# Side-chain swaps in an antibody Fv modelled against a FeoA-like domain

The surface covered by this antibody fragment lay across strands, helices and loops of a ferrous iron transporter FeoA-like domain-containing protein from Eubacteriales. It was chemically mixed, with aliphatic side chains set among amides, serines, glutamates and lysines.

Target sequence: MSLSDLQIGQSGVIQSISGNEKLAKRLLALGCLEGTEVKLKARSPFKDPLIITFRGFDLAIRKNDAKNIILA

Starting Fv: VH: QVQLVQSGAEVKKPGASVKVSCKASGYTFTNHFMHWVRQAPGQGLEWMGYILPKSGKTKYHQNFKDRVTMTRDTSISTAYMELSRLRSDDTAVYYCARRDLLLGLNKGFGYWGQGTTVTVSS VL: DIVMSQSPSSLSASVGDRVTITCKSSQSLSPDSSDEPLLAWYQQKPGKSPKLLIYWASKLESGVPDRFSGSGSGTDFTLTISSLQPEDFATYYCQQFLRGTTFGQGTKLEIK

Computed backbone of the complex, before any changes:
Amino acid sequence: MSLSDLQIGQSGVIQSISGNEKLAKRLLALGCLEGTEVKLKARSPFKDPLIITFRGFDLAIRKNDAKNIILA
Amino acid sequence: QVQLVQSGAEVKKPGASVKVSCKASGYTFTNHFMHWVRQAPGQGLEWMGYILPKSGKTKYHQNFKDRVTMTRDTSISTAYMELSRLRSDDTAVYYCARRDLLLGLNKGFGYWGQGTTVTVSS
Amino acid sequence: DIVMSQSPSSLSASVGDRVTITCKSSQSLSPDSSDEPLLAWYQQKPGKSPKLLIYWASKLESGVPDRFSGSGSGTDFTLTISSLQPEDFATYYCQQFLRGTTFGQGTKLEIK
Repeated sequence: MSLSDLQIGQSGVIQSISGNEKLAKRLLALGCLEGTEVKLKARSPFKDPLIITFRGFDLAIRKNDAKNIILA
Repeated sequence: QVQLVQSGAEVKKPGASVKVSCKASGYTFTNHFMHWVRQAPGQGLEWMGYILPKSGKTKYHQNFKDRVTMTRDTSISTAYMELSRLRSDDTAVYYCARRDLLLGLNKGFGYWGQGTTVTVSS
Repeated sequence: DIVMSQSPSSLSASVGDRVTITCKSSQSLSPDSSDEPLLAWYQQKPGKSPKLLIYWASKLESGVPDRFSGSGSGTDFTLTISSLQPEDFATYYCQQFLRGTTFGQGTKLEIK
């Protein structure tokens, strides 16, 4: 149910975001909000970050922060 | 300012259906999930589900999944909740609600419709 | 579903009293070791829709008087009204929004 649960190449729609203010500011600045469709582009189980893409933009997200992004 | 204005009270017989509307204004309707919450007389709040107006994607609580349909008409910024095969214990006030956000972070339901009373009389 | 249990179900109090309402969740409402539990409190007066009072367990919503406070972490949460006013007689609900959403059953606060 979170961003951290996606498989590479899988998409989801953001239902809600929780977590720290720094993450929220990054996401808001890029328009990556509630209702945005995101796709997991890459991940490394041993290294941060996860790479998501939306509307042609790539964004790196820490594994721990990805748990706070709940998918619809 | 964000406003959610619901359709008027309904009286129904058991076995019928009811469709409640919720007209949104003061924000971009397609960008925010619309939630539905009901409250039986003297009882608490019960979450029923949500719809994302942009895509029409829905999620229903398992207690309602067989009987509820949530839809929307984006041209008039209106969400709908339809409950079928009504029983007397479906008598309740039905609310639409939208999340409030702080810097994109979920704060809970900051915006509520005025409620629609649905009475199912036998 | 995460079960939310409130207590008491109802209470009677007088203007000026300090009251405490508790809410327990069936699992922790903190995604990690952060201090931002995914819990809200609502006030509802008869015939009106609910009003958000407190978010993230302890943060006051804009325009809410500071006699309202929230505390707690993990599974145990408390709403406190330090000195009741006549307009505070209402029903209060907690809500979790960690996984889907569920509400506590409510606490009715009545005039003694």

The prefixes H: and L: mark the binder's heavy and light chains, and residues without a prefix belong to the target. Numbering is sequential along each chain and follows no antibody scheme.

The site comprised the strand from V13 to I17, loop residues S18 to N20, and a helical face bearing E21, A24, K25 and L28. It also took in E34 and G35, the helical residues N64, K67 and N68, and I70 and A72 at the end of the chain. All structures and outcomes were computed rather than measured, with each swap's effect inferred from how a structure prediction model rated the interface.

Each swap was made in the best design so far, called the incumbent, and compared with it. The first incumbent was the starting Fv, which could not be placed reliably on the target.

## H:L101M

The first trial, H:L101M in CDR-H3, was predicted to weaken binding. Methionine kept the position hydrophobic while replacing a branched side chain with a longer, more flexible one. Neither design had a dependable pose, so contacts could not explain the difference.

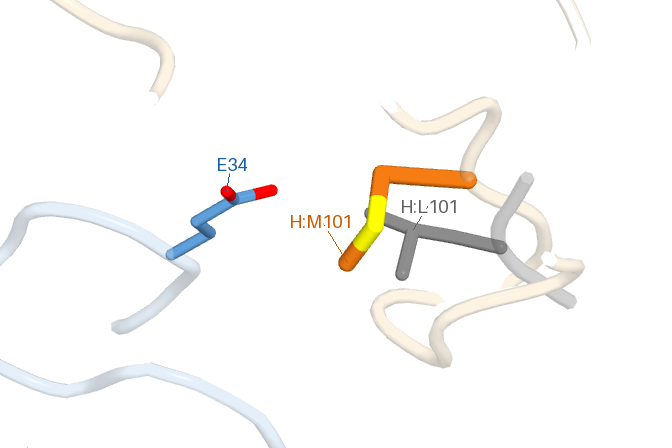
H:L101M is shown near E34, with the old side chain in gray, the new one in orange and the target in blue. The close-ups each come from a single predicted structure, whose polar contacts are dashed; some don't hold up in repeat predictions, and the text doesn't count them.

## H:L105Y

With H:L105Y, further along CDR-H3, predicted binding was weaker than for the starting Fv. The swap introduced a larger, rigid ring with a polar tip. It may have fitted less well than leucine, but the placement remained too uncertain to identify a cause.

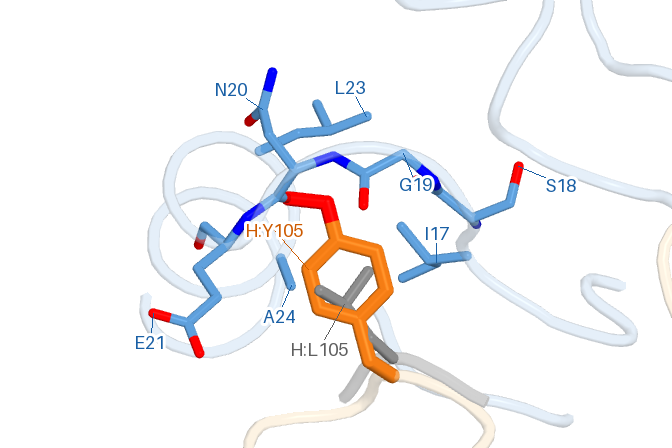
H:L105Y is shown with target residues I17 to E21, L23 and A24.

## H:N31K

The CDR-H1 variant H:N31K was predicted to bind worse than the incumbent. A short, neutral amide gave way to a long, positively charged side chain. The model settled on no binding mode before or after, leaving the loss unexplained.

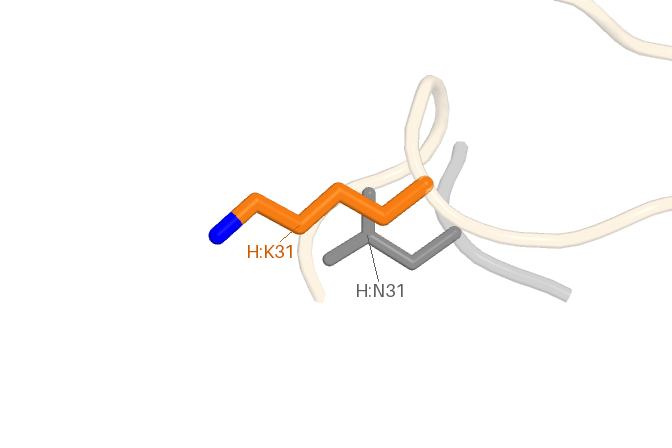
H:N31K is shown with no target residue close enough to be drawn.

## H:R99Q

In CDR-H3, H:R99Q was predicted to weaken binding. Glutamine could still form hydrogen bonds, but lacked arginine's charge and some of its reach. No contacts could be assigned with confidence in either design, and the starting Fv remained the incumbent.

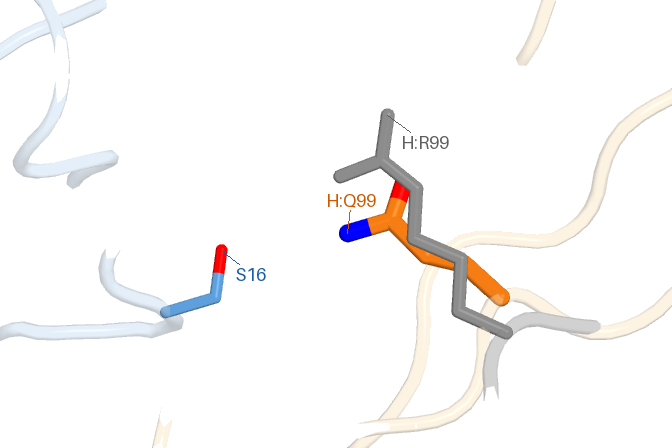
H:R99Q is shown near S16, with the old binder laid onto the new pose.

## H:L101Y

The swap H:L101Y was predicted to strengthen binding. The Fv now adopted a well-defined pose in which H:Y101, in CDR-H3, lay against E34 and formed a hydrogen bond to it. Tyrosine suits a glutamate because its ring can cover the aliphatic stem while its hydroxyl donates to the carboxylate. Neither leucine nor methionine offered such a donor, which may explain the preference. The swap was carried forward.

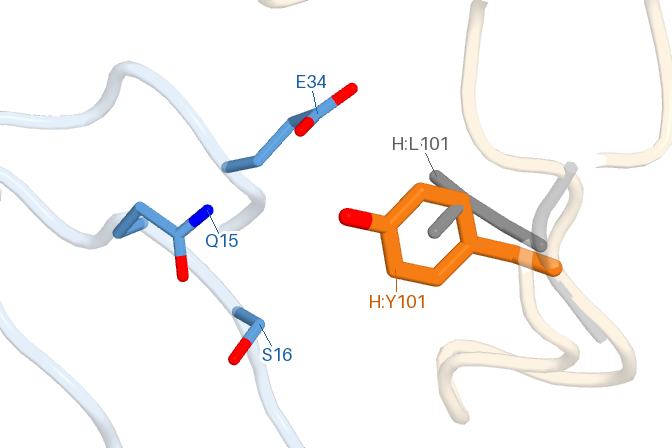
H:L101Y is shown with target residues Q15, S16 and E34.

## L:L98E

Predicted binding was far weaker after L:L98E in CDR-L3. The leucine had only grazed I70, yet the glutamate variant lost its reliable placement. So slight a contact did not account for so large an effect. The new charge may have been costly to bury, or may have disturbed the antibody's own loop packing.

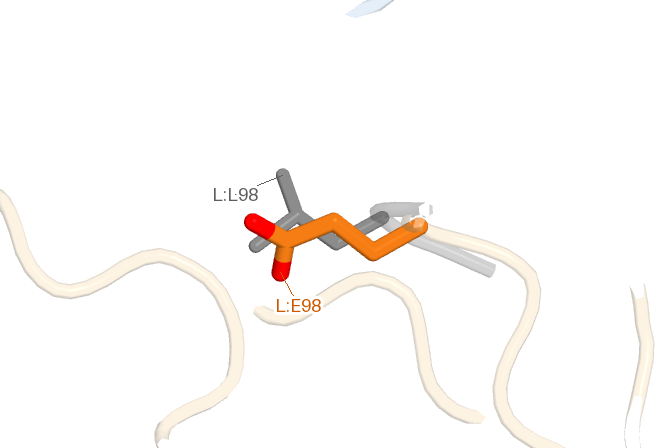
L:L98E is shown without target residues, none being close enough to draw.

## H:R99N

The H:R99N variant was predicted to bind far worse than the incumbent. The CDR-H3 arginine had formed a hydrogen bond to Q15 on the target strand, and without it the pose became uncertain. Asparagine was perhaps too short to make that bond. Since the longer glutamine had also fared poorly, arginine's charge or full reach seemed to matter.

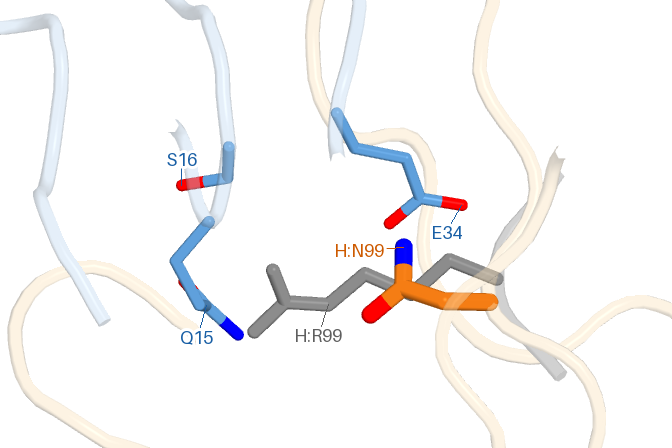
H:R99N is shown with Q15, S16 and E34, the variant laid onto the earlier design's pose.

## H:L105T

H:L105T was predicted to weaken binding greatly. In the incumbent, this CDR-H3 leucine rested against I17, S18, E21 and A24, spanning the region where the strand turned toward the helix. The threonine variant could not be placed with confidence. Its short side chain, branched close to the backbone, probably could not cover the same surface.

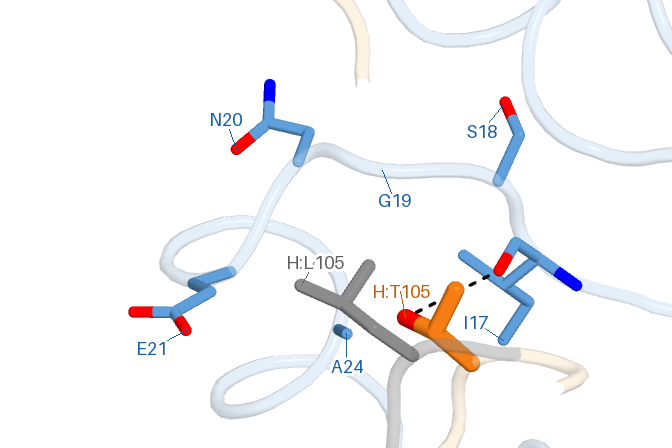
H:L105T is shown with target residues I17 to E21 and A24.

## H:L103Y

With H:L103Y in CDR-H3, predicted binding was far stronger. Leucine had contacted K25, whereas tyrosine lay against both K25 and E21, a helical turn apart. The long stems of lysine and glutamate offer a packing surface, and their charged tips are likely to suit a partly polar neighbour better than a pure hydrocarbon. The swap joined H:L101Y in the incumbent.

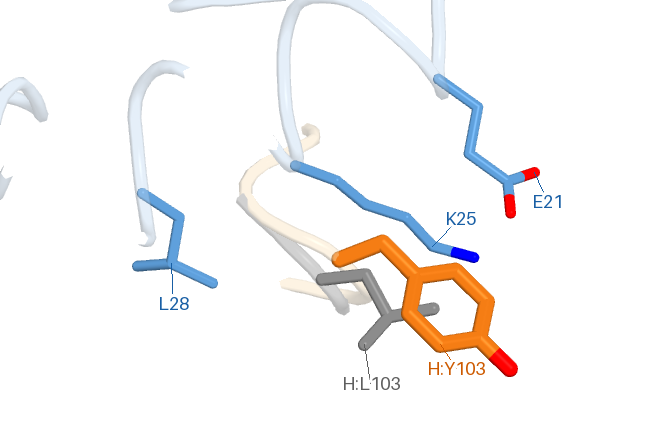
H:L103Y is shown with target residues E21, K25 and L28.

## H:Y103Q

At the same position, H:Y103Q left predicted binding about the same. Glutamine kept the contact with K25 but lost that with E21, while elsewhere H:F33 gained packing against I14 and H:Y50 against A72. These gains may have offset the loss. Neither the ring nor its E21 contact appeared essential, and the advantage over leucine may have lain in a long side chain with a polar end. The incumbent kept its tyrosine.

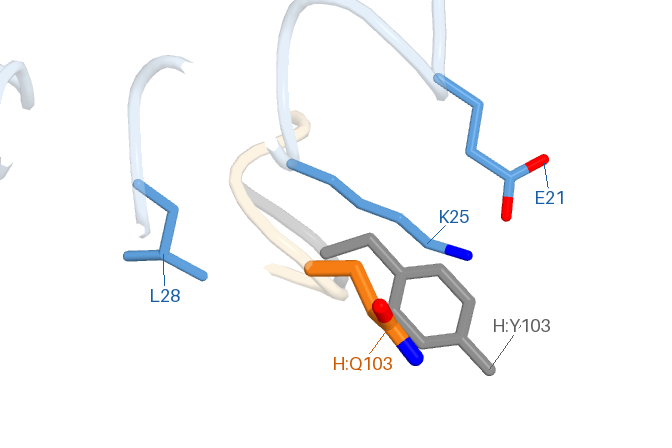
H:Y103Q is shown beside E21, K25 and L28 of the target.

## H:G104L

The neighbouring CDR-H3 swap, H:G104L, was predicted to weaken binding sharply. Glycine had made only glancing contact with I17, A24 and L28, and with leucine the model found no dependable pose. Although these hydrophobic neighbours might seem to invite a larger residue, there was probably too little room. The loop may also have needed a backbone conformation that glycine adopts more easily.

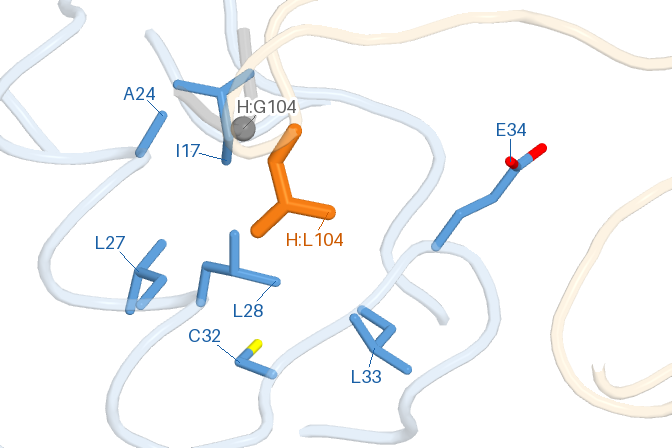
H:G104L is shown among target residues I17, A24, L27, L28 and C32 to E34.

## L:R99D

The CDR-L3 variant L:R99D was predicted to bind worse. Arginine had brushed K67 and I70, whereas aspartate made no consistent contact with the target. An acid near K67 might have been expected to form a salt bridge, but none appeared, and the faint contacts that were lost did little to explain the decline.

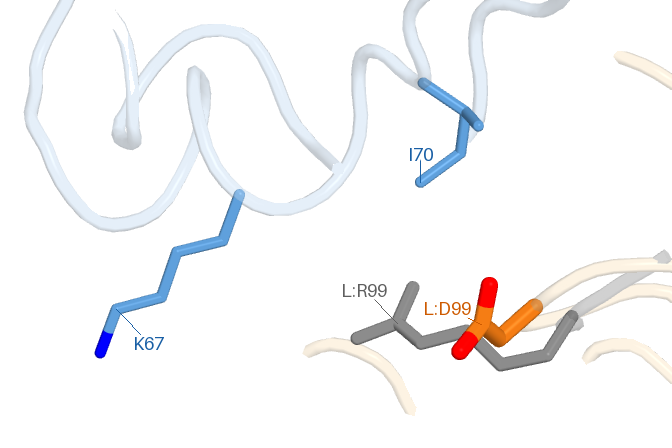
L:R99D is shown with target residues K67 and I70.

## L:D32Y

In CDR-L1, L:D32Y was predicted to strengthen binding. Aspartate had scarcely reached K67. Tyrosine settled against N64, K67 and N68, and a hydrogen bond involving the backbone linked it to N68. The broad ring probably suited the flat amides and lysine stem of this helical patch, giving the light chain a larger share of the interface. The swap was carried forward alongside H:L101Y and H:L103Y.

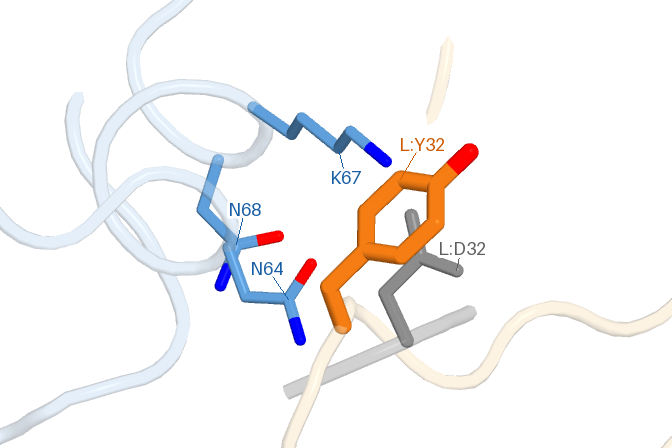
L:D32Y is shown with target residues N64, K67 and N68.

## H:L105K

Predicted binding was essentially unchanged by H:L105K in CDR-H3. Leucine had lain against I17, S18, G19, E21 and A24. Lysine kept the packing with S18, E21 and A24, formed a hydrogen bond to the G19 backbone and made a salt bridge with E21. Elsewhere, H:F33 gained a backbone hydrogen bond to E34, while H:N106 lost its packing against S16 and L:S34 against G19.

The polar gains apparently balanced the lost packing, and leucine was retained. Taken with the threonine and tyrosine trials, this suggested a preference for a fairly long, flexible aliphatic stem.

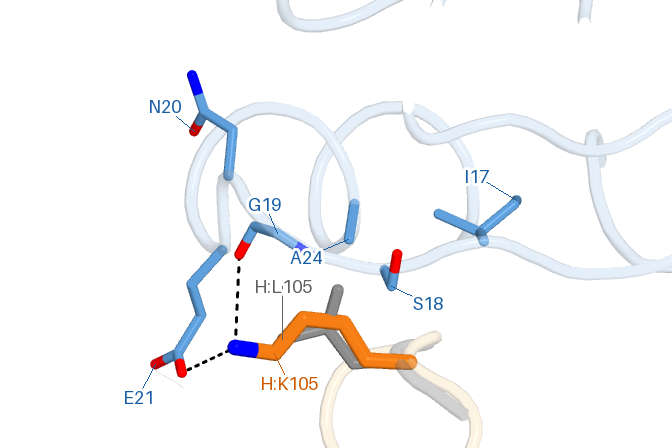
H:L105K is shown beside I17 to E21 and A24 of the target.

## L:P31Y

The Fv carrying L:P31Y in CDR-L1 was predicted to bind worse than the incumbent. Proline had sat against G19, whereas tyrosine only skimmed K67 and N68, and L:S34 lost its own contact with G19. Because proline restricts the backbone, it may have held the loop in a shape that fitted closely over this target glycine.

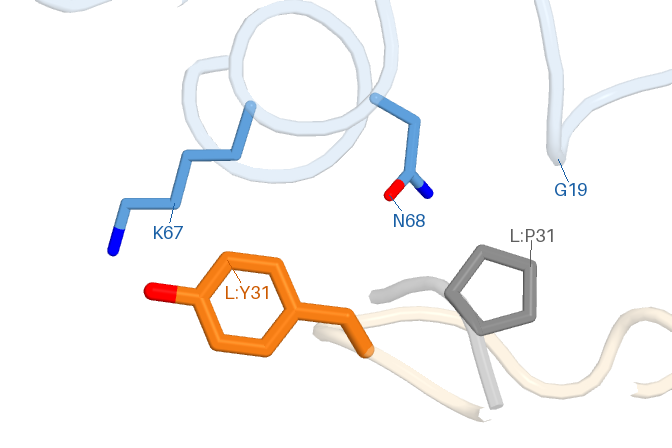
L:P31Y is shown with target residues G19, K67 and N68.

## L:R99Q

L:R99Q in CDR-L3 made no appreciable difference to predicted binding, and the incumbent stood. The marginal contacts with K67 and I70 disappeared, just as they had with aspartate. Those contacts and the positive charge therefore seemed dispensable, and the aspartate penalty more likely arose from its negative charge or shorter side chain.

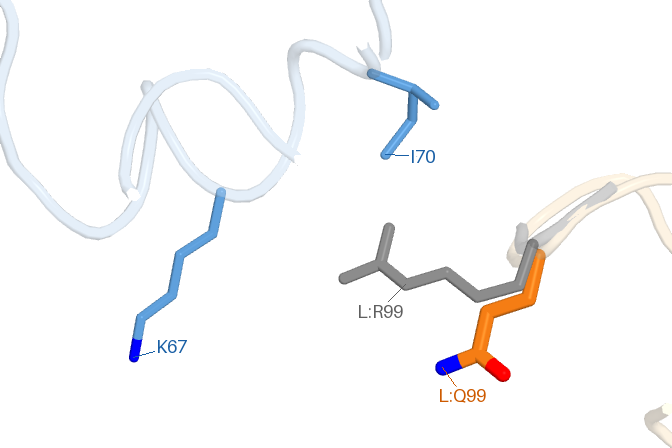
L:R99Q is shown near K67 and I70 of the target.

## H:R99S

With H:R99S, predicted binding was much weaker. In this incumbent, the CDR-H3 arginine formed hydrogen bonds to both the backbone and the side chain of Q15. The serine variant had no trustworthy placement, plausibly because its small hydroxyl group could not bridge the distance to the strand.

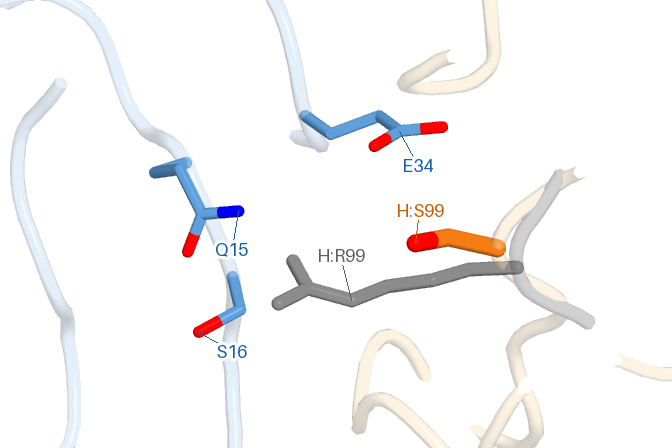
H:R99S is shown with Q15, S16 and E34, the variant superimposed on the earlier design's pose.

## H:R99E

The charge reversal H:R99E was predicted to weaken binding severely. The pose in which arginine had bonded to Q15 gave way to an uncertain one. Glutamate was longer than serine, but a carboxylate accepts hydrogen bonds where arginine donates them. Together, the swaps here suggested a need for arginine's combination of reach, donor groups and positive charge.

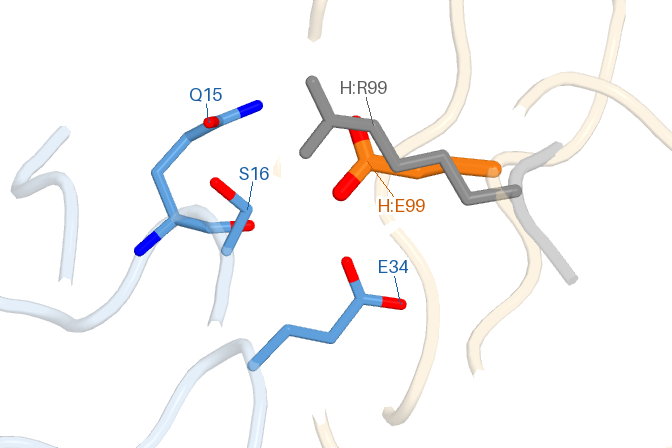
H:R99E is shown with Q15, S16 and E34, the variant overlaid on the earlier design's pose.

## The design carrying H:L101Y, H:L103Y and L:D32Y

The best design of the series combined H:L101Y, H:L103Y and L:D32Y. It was predicted to bind far better than the starting Fv, and its interface was modelled with confidence.

Final Fv: VH: QVQLVQSGAEVKKPGASVKVSCKASGYTFTNHFMHWVRQAPGQGLEWMGYILPKSGKTKYHQNFKDRVTMTRDTSISTAYMELSRLRSDDTAVYYCARRDYLYGLNKGFGYWGQGTTVTVSS VL: DIVMSQSPSSLSASVGDRVTITCKSSQSLSPYSSDEPLLAWYQQKPGKSPKLLIYWASKLESGVPDRFSGSGSGTDFTLTISSLQPEDFATYYCQQFLRGTTFGQGTKLEIK

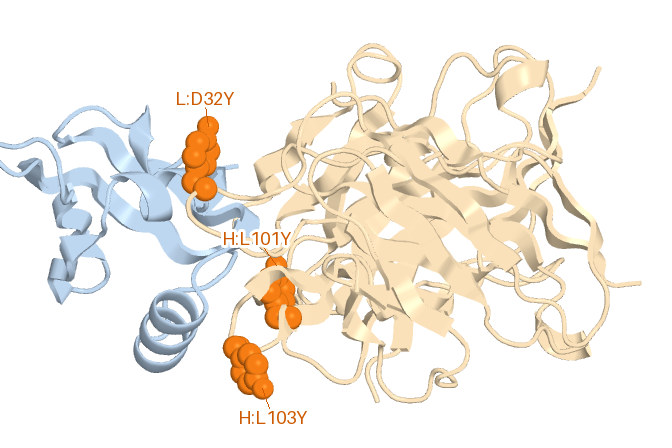
The whole complex is shown with the target in pale blue, the binder in pale orange and the side chains that differ from the start as orange spheres.

The predictions favored an interface built around CDR-H3. Along the target strand, they called for arginine at H:99 to bond with Q15, accompanied by a main-chain hydrogen bond between H:N106 and I17. At E34 they favored tyrosine at H:101, which, like H:H32, combined packing with a hydrogen bond. H:F33, H:Y50, H:L52 and H:K57 extended the footprint over I14, G35 and A72, although these positions were not varied.

Against the helices, the predictions favored tyrosine or glutamine at H:103 beside K25, leucine or lysine at H:105 beside E21 and A24, and tyrosine at L:32 over N64, K67 and N68. They also favored keeping H:G104 and L:P31, probably for close fit and loop shape.

They argued against replacing H:R99 with a shorter neutral or acidic residue, adding bulk at H:104 or L:31, using methionine at H:101, and placing threonine or tyrosine at H:105. Acidic side chains at L:98 and L:99 were likewise predicted to weaken binding, even though the residues they replaced made little contact with the target.